# Mutating a minibinder against a sponge COR domain-containing protein

The target is a C-terminal of Roc (COR) domain-containing protein from Amphimedon queenslandica.

Target sequence: MRDKSDSAHGIVSIESCYDIGTTLGMSKKDVKTSLIHFDSLTLCLYYQKVLPNVIFTNPQYLLDILSGLVRTSFVSDLELILPKGVSLSPNTQQMLQRDGVFEESIFDDLGLPFVKSLFTPRDFLLLLQYLFVVSPIKGSDSTIQRFFMPIVLPPERMSEEEKKVFTGKCDPLVITFNSKLVLQGLFL

Starting minibinder sequence: DEEQVRKHAGTPKGRHYKLLKDFSAGISDLSLAQMREAGASPAQVERNRRMFERNLDVIMQDLLDSL

Predicted starting complex, target first:
């Protein structure tokens, strides 16, 4: 059972943060500076570059969503983790679990607690790309964008080119903070 | 800790401490209100409030130690 009681929500808009700041005499710049400071200390998560309008006031919310995707990639009996009466097609499950490949539409079936007005599956995919958790697959002969999540594959199956993409694109300091957050979710 | 806060209340660092504290309280209140609207139980809301407060206390204590 997915545990909604520990992280039901925990996301606010930047505009709401501006409204609070206005009552305190803070400019929009002062608000952003404070949110960046909160992010550096993990009080909130603020990904200004990729999701400028969203503040995660409970980091566990984001971890629970990520954990849902990761568990779907590794758990062979999906009835244990998917919403009641929901299944993935055999092709979708095979692509995800064997190859680490999926399309945005997979989130239609995962029952993850997105907030349509603030944080959608598309926003989540932008964040995952920013964090180097997934990569868009180039040269697809489909009109539907596919994504690769390398953590599904054991290291010996990753090509040398895939290993370079995964390891060479992050600032080590940013990876350290975000990897702790991601690794926590993986161990759920 | 109230002694340290009172001691620095009129300084630039003391004003920054109070502003950060008031802003974070506003953020927490907004987040909790949205949790309630989304159907979170009182226990879930209280758990989130305590978690946020605990993390904030660490940050605010570090700021006090730097005064």
């Amino acid at each position: 059972m997915r545990d909604k009681s520990d992280s039901a929500h925990g996301i606010v808009s930047i505009e709401s943060c501006y409204d609070i700041g206005t009552t305190l005499g803070m400019s929009k710049k002062d608000v952003k500076t404070s949110l960046i400071h909160f992010d550096s200390l993990t009080l909130c998560l603020y990904y200004q570059k990729v999701l400028p309008n969203v503040i995660f006031t409970n980091p566990q919310y984001l971890l629970d969503i990520l954990s849902g995707l990761v568990r779907t990639s590794f758990v062979s009996d999906l009835e244990l983790i998917l919403p009641k009466g929901v299944s993935l097609s055999p092709n979708t499950q095979q692509m995800l679990q064997r190859d680490g490949v999926f399309e945005e539409s997979i989130f239609d079936d995962l029952g993850l607690p997105f907030v349509k007005s603030l944080f959608t599956p598309r926003d989540f995919l932008l964040l995952l790309q920013y964090l180097f958790v997934v990569s868009p697959i180039k040269g697809s002969d489909s009109t539907i964008q596919r994504f690769f999540m390398p953590i599904v594959l054991p290291p010996e199956r990753m090509s040398e080119e895939e290993k370079k993409v995964f390891t060479g694109k992050c600032d080590p300091l940013v990876i350290t903070f975000n990897s702790k957050l991601v690794l926590q979710g993986l161990f759920l | 800790d109230e002694e340290q806060v009172r001691k620095h209340a009129g300084t630039p660092k003391g004003r920054h401490y109070k502003l950060l504290k008031d802003f974070s309280a506003g953020i927490s209140d907004l987040s909790l209100a949205q949790m309630r609207e989304a159907g979170a139980s009182p226990a879930q809301v209280e758990r989130n409030r305590r978690m946020f407060e605990r993390n904030l206390d660490v940050i605010m204590q570090d700021l006090l130690d730097s005064l």

Nothing here was measured: all structures and outcomes are computed predictions.

1. The first mutant combines F23Y, S31R and M35Y in binder helix 2. Phe23 lies in a largely hydrophobic target patch including Ile20, Leu24, Met26 and Phe38, Ser31 hydrogen-bonds to target Thr57, and Met35 grazes target His9. All told, this mutant is predicted to bind far more weakly, and the starting sequence remains the working design. No reliable binding mode emerges. A buried hydroxyl or a lost hydrogen bond could be responsible, but the mutations cannot be judged separately.

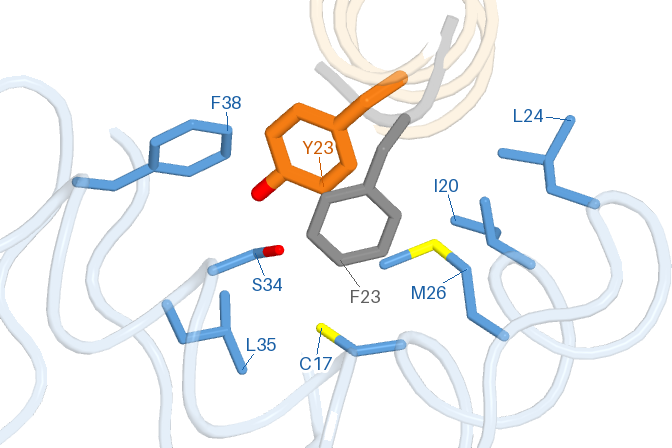
F23Y laid onto the starting pose near target Ile20, Leu24, Met26 and Phe38, with the old side chain gray, the new one orange and target residues blue. In every panel, a dashed line is a polar contact in that particular model; a bond that most other predictions lack is treated as absent in the text.

2. Q44F replaces a helix 3 glutamine that rests against target Ser5. If it is introduced here, the predicted verdict for binding is impairment, so Gln44 stays. The mutant cannot be placed with confidence, and the small original contact does not explain why.

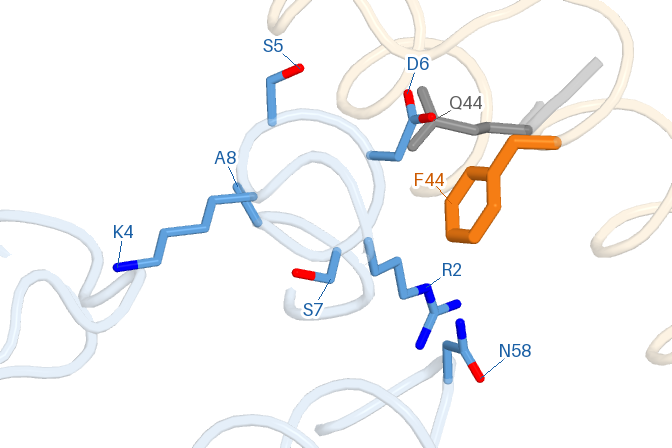
Q44F near target Arg2, Ser5, Asp6 and Asn58.

3. L19A shortens a helix 2 leucine that touches target Leu24 and Met26. Taken on its own, it appears to disfavor binding in the prediction and is discarded. The resulting pose is uncertain. Alanine is probably too short to cover these nonpolar side chains.

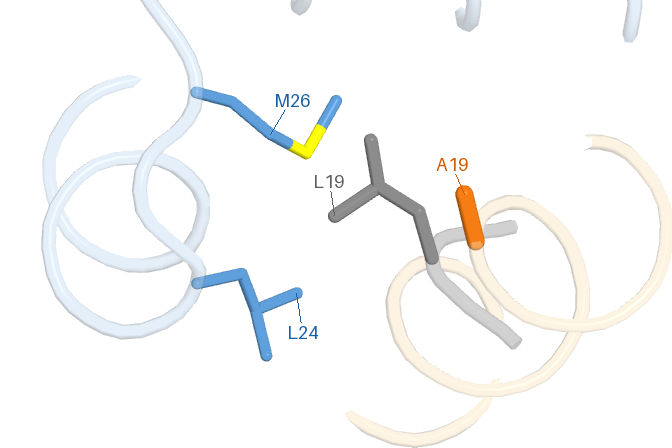
L19A beside target Leu24 and Met26.

4. L30Y alters a helix 2 leucine seated against target Val12, Ser16 and Ile20. Overall, the mutant is expected to bind more weakly, and Leu30 is retained. No dependable pose is found; a long, polar-tipped ring may fit poorly where a compact aliphatic group sat.

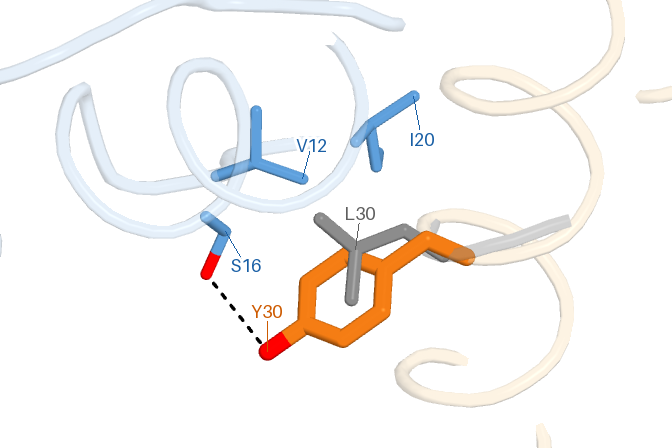
L30Y beside target Val12, Ser16 and Ile20.

5. F23A removes the helix 2 ring that contacts target Ile20, Gly21, Leu24, Met26, Val31, Ser34, Leu35 and Phe38. With this mutation, the computed verdict is severe impairment, and Phe23 stays. The binder no longer docks convincingly. A methyl group presumably leaves most of this hydrophobic pocket empty, which suggests that the ring is an anchor.

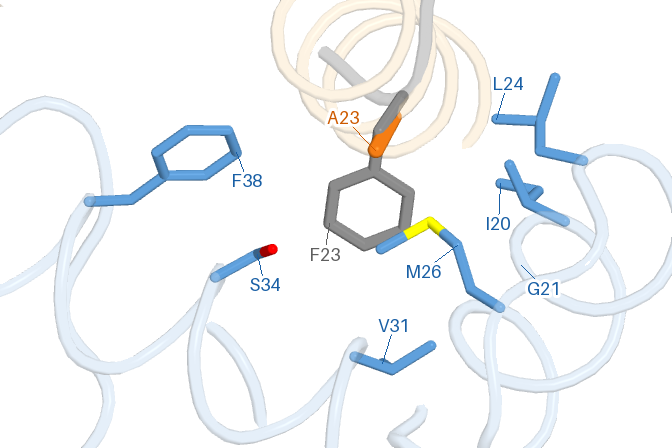
F23A laid onto the starting pose among target Ile20, Leu24, Met26, Val31 and Phe38.

6. L56W enlarges a helix 3 residue that touches target Leu43. By itself, it appears to favor predicted binding, and it enters the working design. Trp56 makes no lasting target contact. Elsewhere, binder Leu20 gains target Ser34, while binder Asn48 hydrogen-bonds to target Asn58 and binder Met51 rests against it. Binder Leu19, Ile27 and Ser31 lose packing with target Leu24, Cys17 and Thr57, respectively. The benefit seems indirect, perhaps through an adjusted seating of the helices.

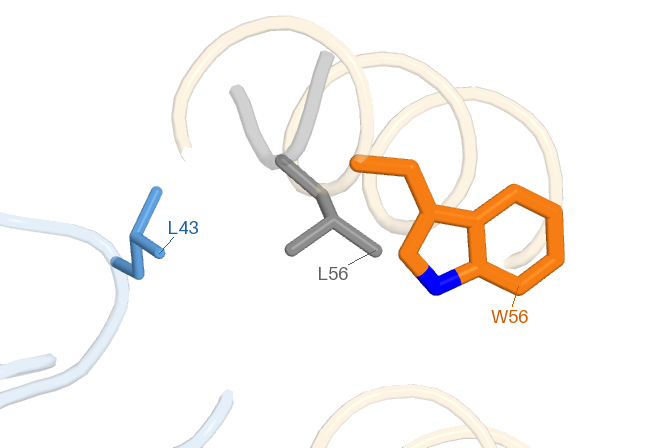
L56W with target Leu43.

7. D62F replaces a helix 3 aspartate that hydrogen-bonds to target His37 and touches target Leu41. On balance, the mutant is modelled as binding more weakly than the working design and is dropped. Phe62 finds no stable partner and the pose shifts: binder Leu19 and Ala38 gain target Leu24 and His9, respectively, while binder Leu20 loses target Ser34. The hydrogen bond, which phenylalanine cannot supply, probably helps position this end of the helix.

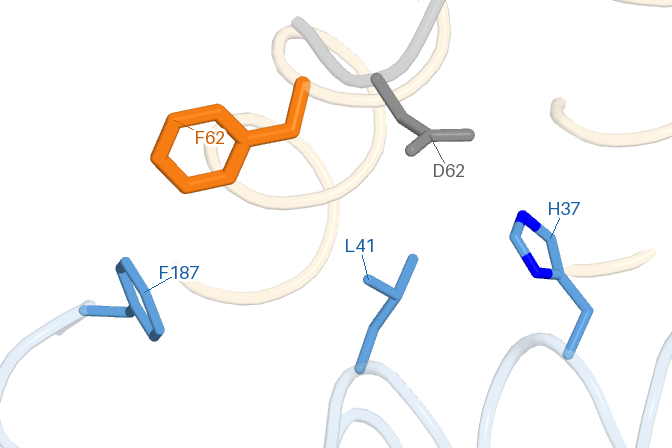
D62F near target His37, Leu41 and Phe187.

8. Y17E and I27M in helix 2 accompany D62N in helix 3. Tyr17 touches target His37, Ile27 touches target Phe38, and Asp62 engages target His37 and Leu41. If all three are introduced, the predicted result is a large impairment, and none is kept. The complex is too uncertain for new contacts to be read. Changing two partners of target His37 may be costly, although I27M could also contribute.

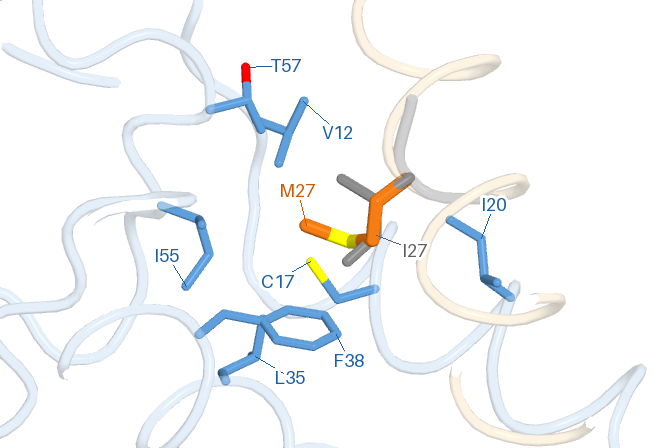
I27M near target Cys17, Ile20, Phe38 and Thr57.

9. L20M and S24E in helix 2 are combined with V58A in helix 3. Leu20 lies against target Ser34, His37 and Phe38, Ser24 against target Phe38, and Val58 against target Leu41 and Leu43. Taken together, they are predicted to disfavor binding strongly and are rejected. No trustworthy pose results. A charge beside an aromatic face and reduced nonpolar packing are both plausible causes, but neither is isolated.

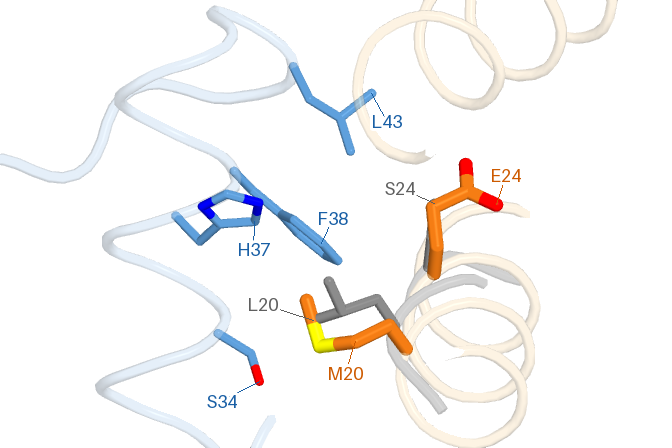
L20M and S24E near target Ser34, His37, Phe38 and Leu43.

10. S31P replaces the helix 2 serine that hydrogen-bonds to target Thr57. All told, the mutant is expected to bind much more weakly, so Ser31 remains. Its position on the target is unresolved. Proline lacks both the hydroxyl and the backbone NH, so it may distort the helix as well as remove the bond.

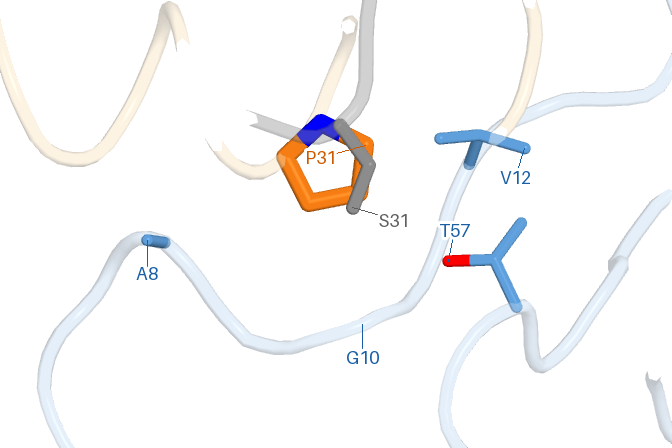
S31P near target Gly10, Val12 and Thr57.

11. Q44F is now made in the working design carrying Trp56, where Gln44 has no persistent target contact. If it is introduced here, the computed verdict is a large improvement, and it is carried forward. Phe44 lies against target Arg2, Asp6 and His9. Binder Ile27 regains target Cys17, binder Met35 settles on target His9, and binder Ser41 forms a backbone hydrogen bond with target Asp6. The ring offers a broad face to the target's N-terminal segment. Since the same mutation was unfavorable in mutant 2, it probably needs the arrangement that L56W brings about.

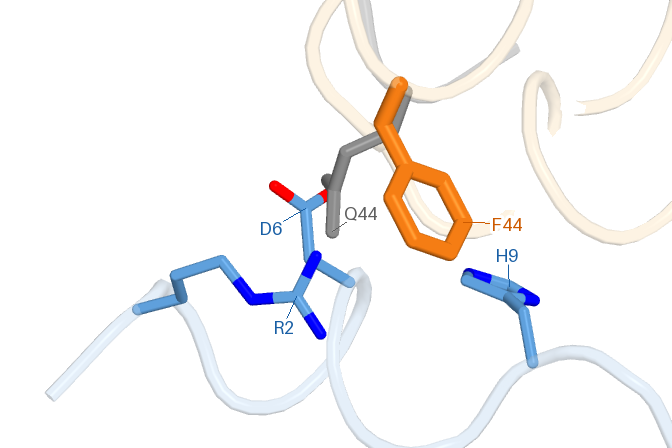
Q44F with target Arg2, Asp6 and His9.

12. L19M, S24L and M35E all fall in helix 2. Leu19 contacts target Leu24 and Met26, Ser24 contacts target Phe38, and Met35 contacts target His9. As a group, they appear to disfavor modelled binding greatly and are set aside. Met19 keeps only target Met26, the new residues at 24 and 35 keep their predecessors' partners, and binder Ile27 gains target Thr57. Poorer coverage at position 19 or a partly buried charge at 35 may matter, but these modest contact changes do not explain so large a loss.

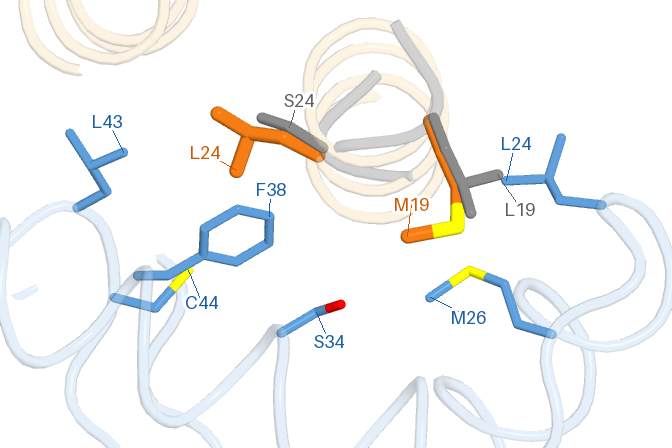
L19M and S24L near target Leu24, Met26 and Phe38.

13. S24Y and S28A in helix 2 join E53A in helix 3. Ser24 touches target Phe38, whereas Ser28 and Glu53 have no regular target partner. Altogether, the mutant is predicted to bind more strongly and becomes the working design. Tyr24 spans target Phe38 and Leu43, and neither alanine makes a consistent contact. Binder Ile27 gains target Phe38, while binder Val58 loses target Leu41. Wider hydrophobic coverage by tyrosine may help, as may the helix-forming tendency of alanine; the credit cannot be assigned.

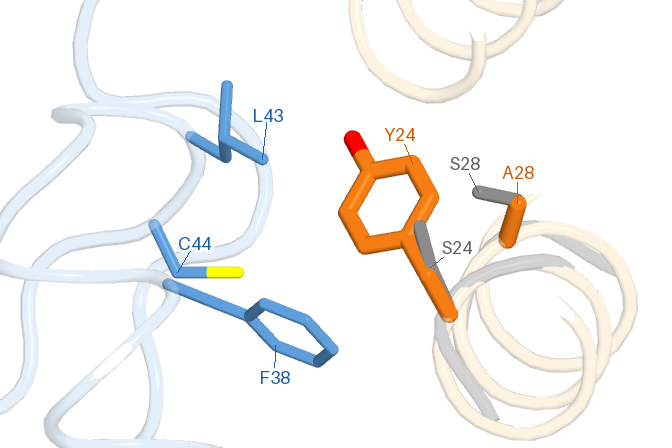
S24Y and S28A with target Phe38, Leu43 and Cys44.

14. H16T changes a helix 2 histidine with no sustained target contact. If it is made, the expected verdict for binding is impairment, so His16 stays. Thr16 does not engage the target either, leaving the result unexplained by contacts. One possibility is that β-branched threonine suits the helix less well.

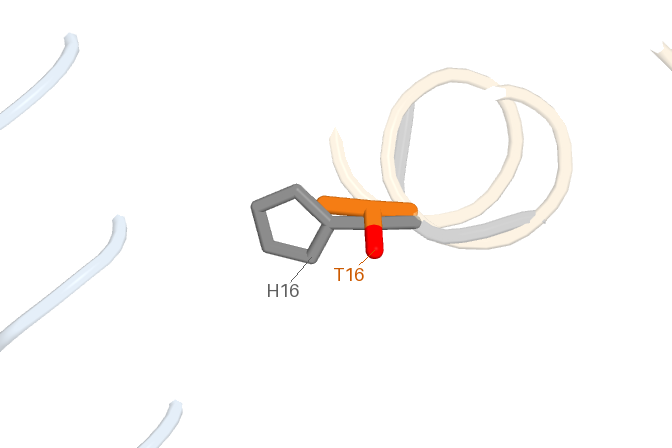
H16T, with no target residue near enough to be drawn.

15. M35L exchanges the helix 2 methionine lying against target His9. Taken alone, it appears roughly binding-neutral in the prediction, and the working design keeps Met35. Leucine makes the same contact, suggesting that either medium-sized nonpolar side chain serves.

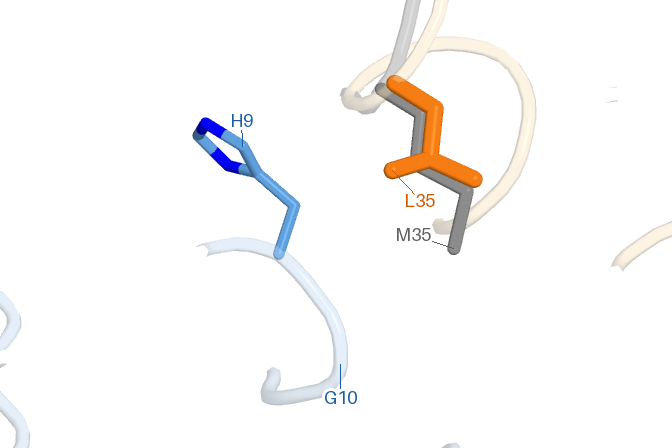
M35L beside target His9 and Gly10.

16. A40G removes the methyl group of a binder loop residue that only brushes target Asp6 and His9. All told, the mutant is predicted to bind about as well as the working design and is not adopted. Gly40 loses these marginal contacts, which presumably contributed little.

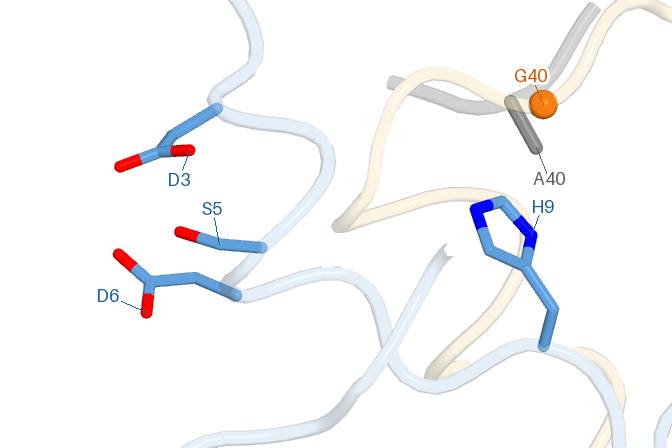
A40G near target Asp3, Ser5, Asp6 and His9.

The best design carries S24Y, S28A, Q44F, E53A and L56W. It is predicted to bind far better than the starting design, with a confidently modelled interface.

Final sequence: DEEQVRKHAGTPKGRHYKLLKDFYAGIADLSLAQMREAGASPAFVERNRRMFARNWDVIMQDLLDSL

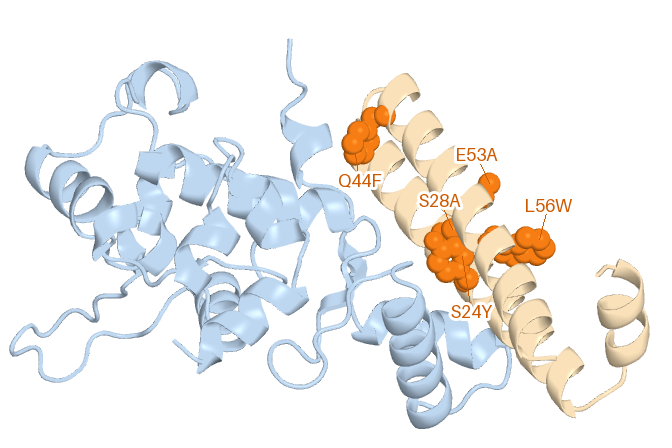
The final complex, with the target pale blue, the binder pale orange and the side chains that differ from the start as orange spheres.

The predictions favor a binder that lays a hydrophobic face of helix 2 across the target's helices. Phenylalanine at 23 is its centre, flanked by leucines at 19 and 30; alanine at 19 or 23 and tyrosine at 30 are disfavored. Binder Leu20, Tyr24 and Ile27 cover target Phe38, although none was tested alone. Around this core, the predictions favor keeping short hydrogen-bonding side chains: Ser31 for target Thr57 and Asp62 for target His37.

At the target's N-terminal segment, the predictions favor phenylalanine at binder position 44, but only with Trp56 present, and they accept methionine or leucine at 35. They argue against proline at 31, phenylalanine at 62 and threonine at 16. New charges on the contact face also deserve caution, since every mutant bearing one is predicted to bind far more weakly, though each carried other mutations too.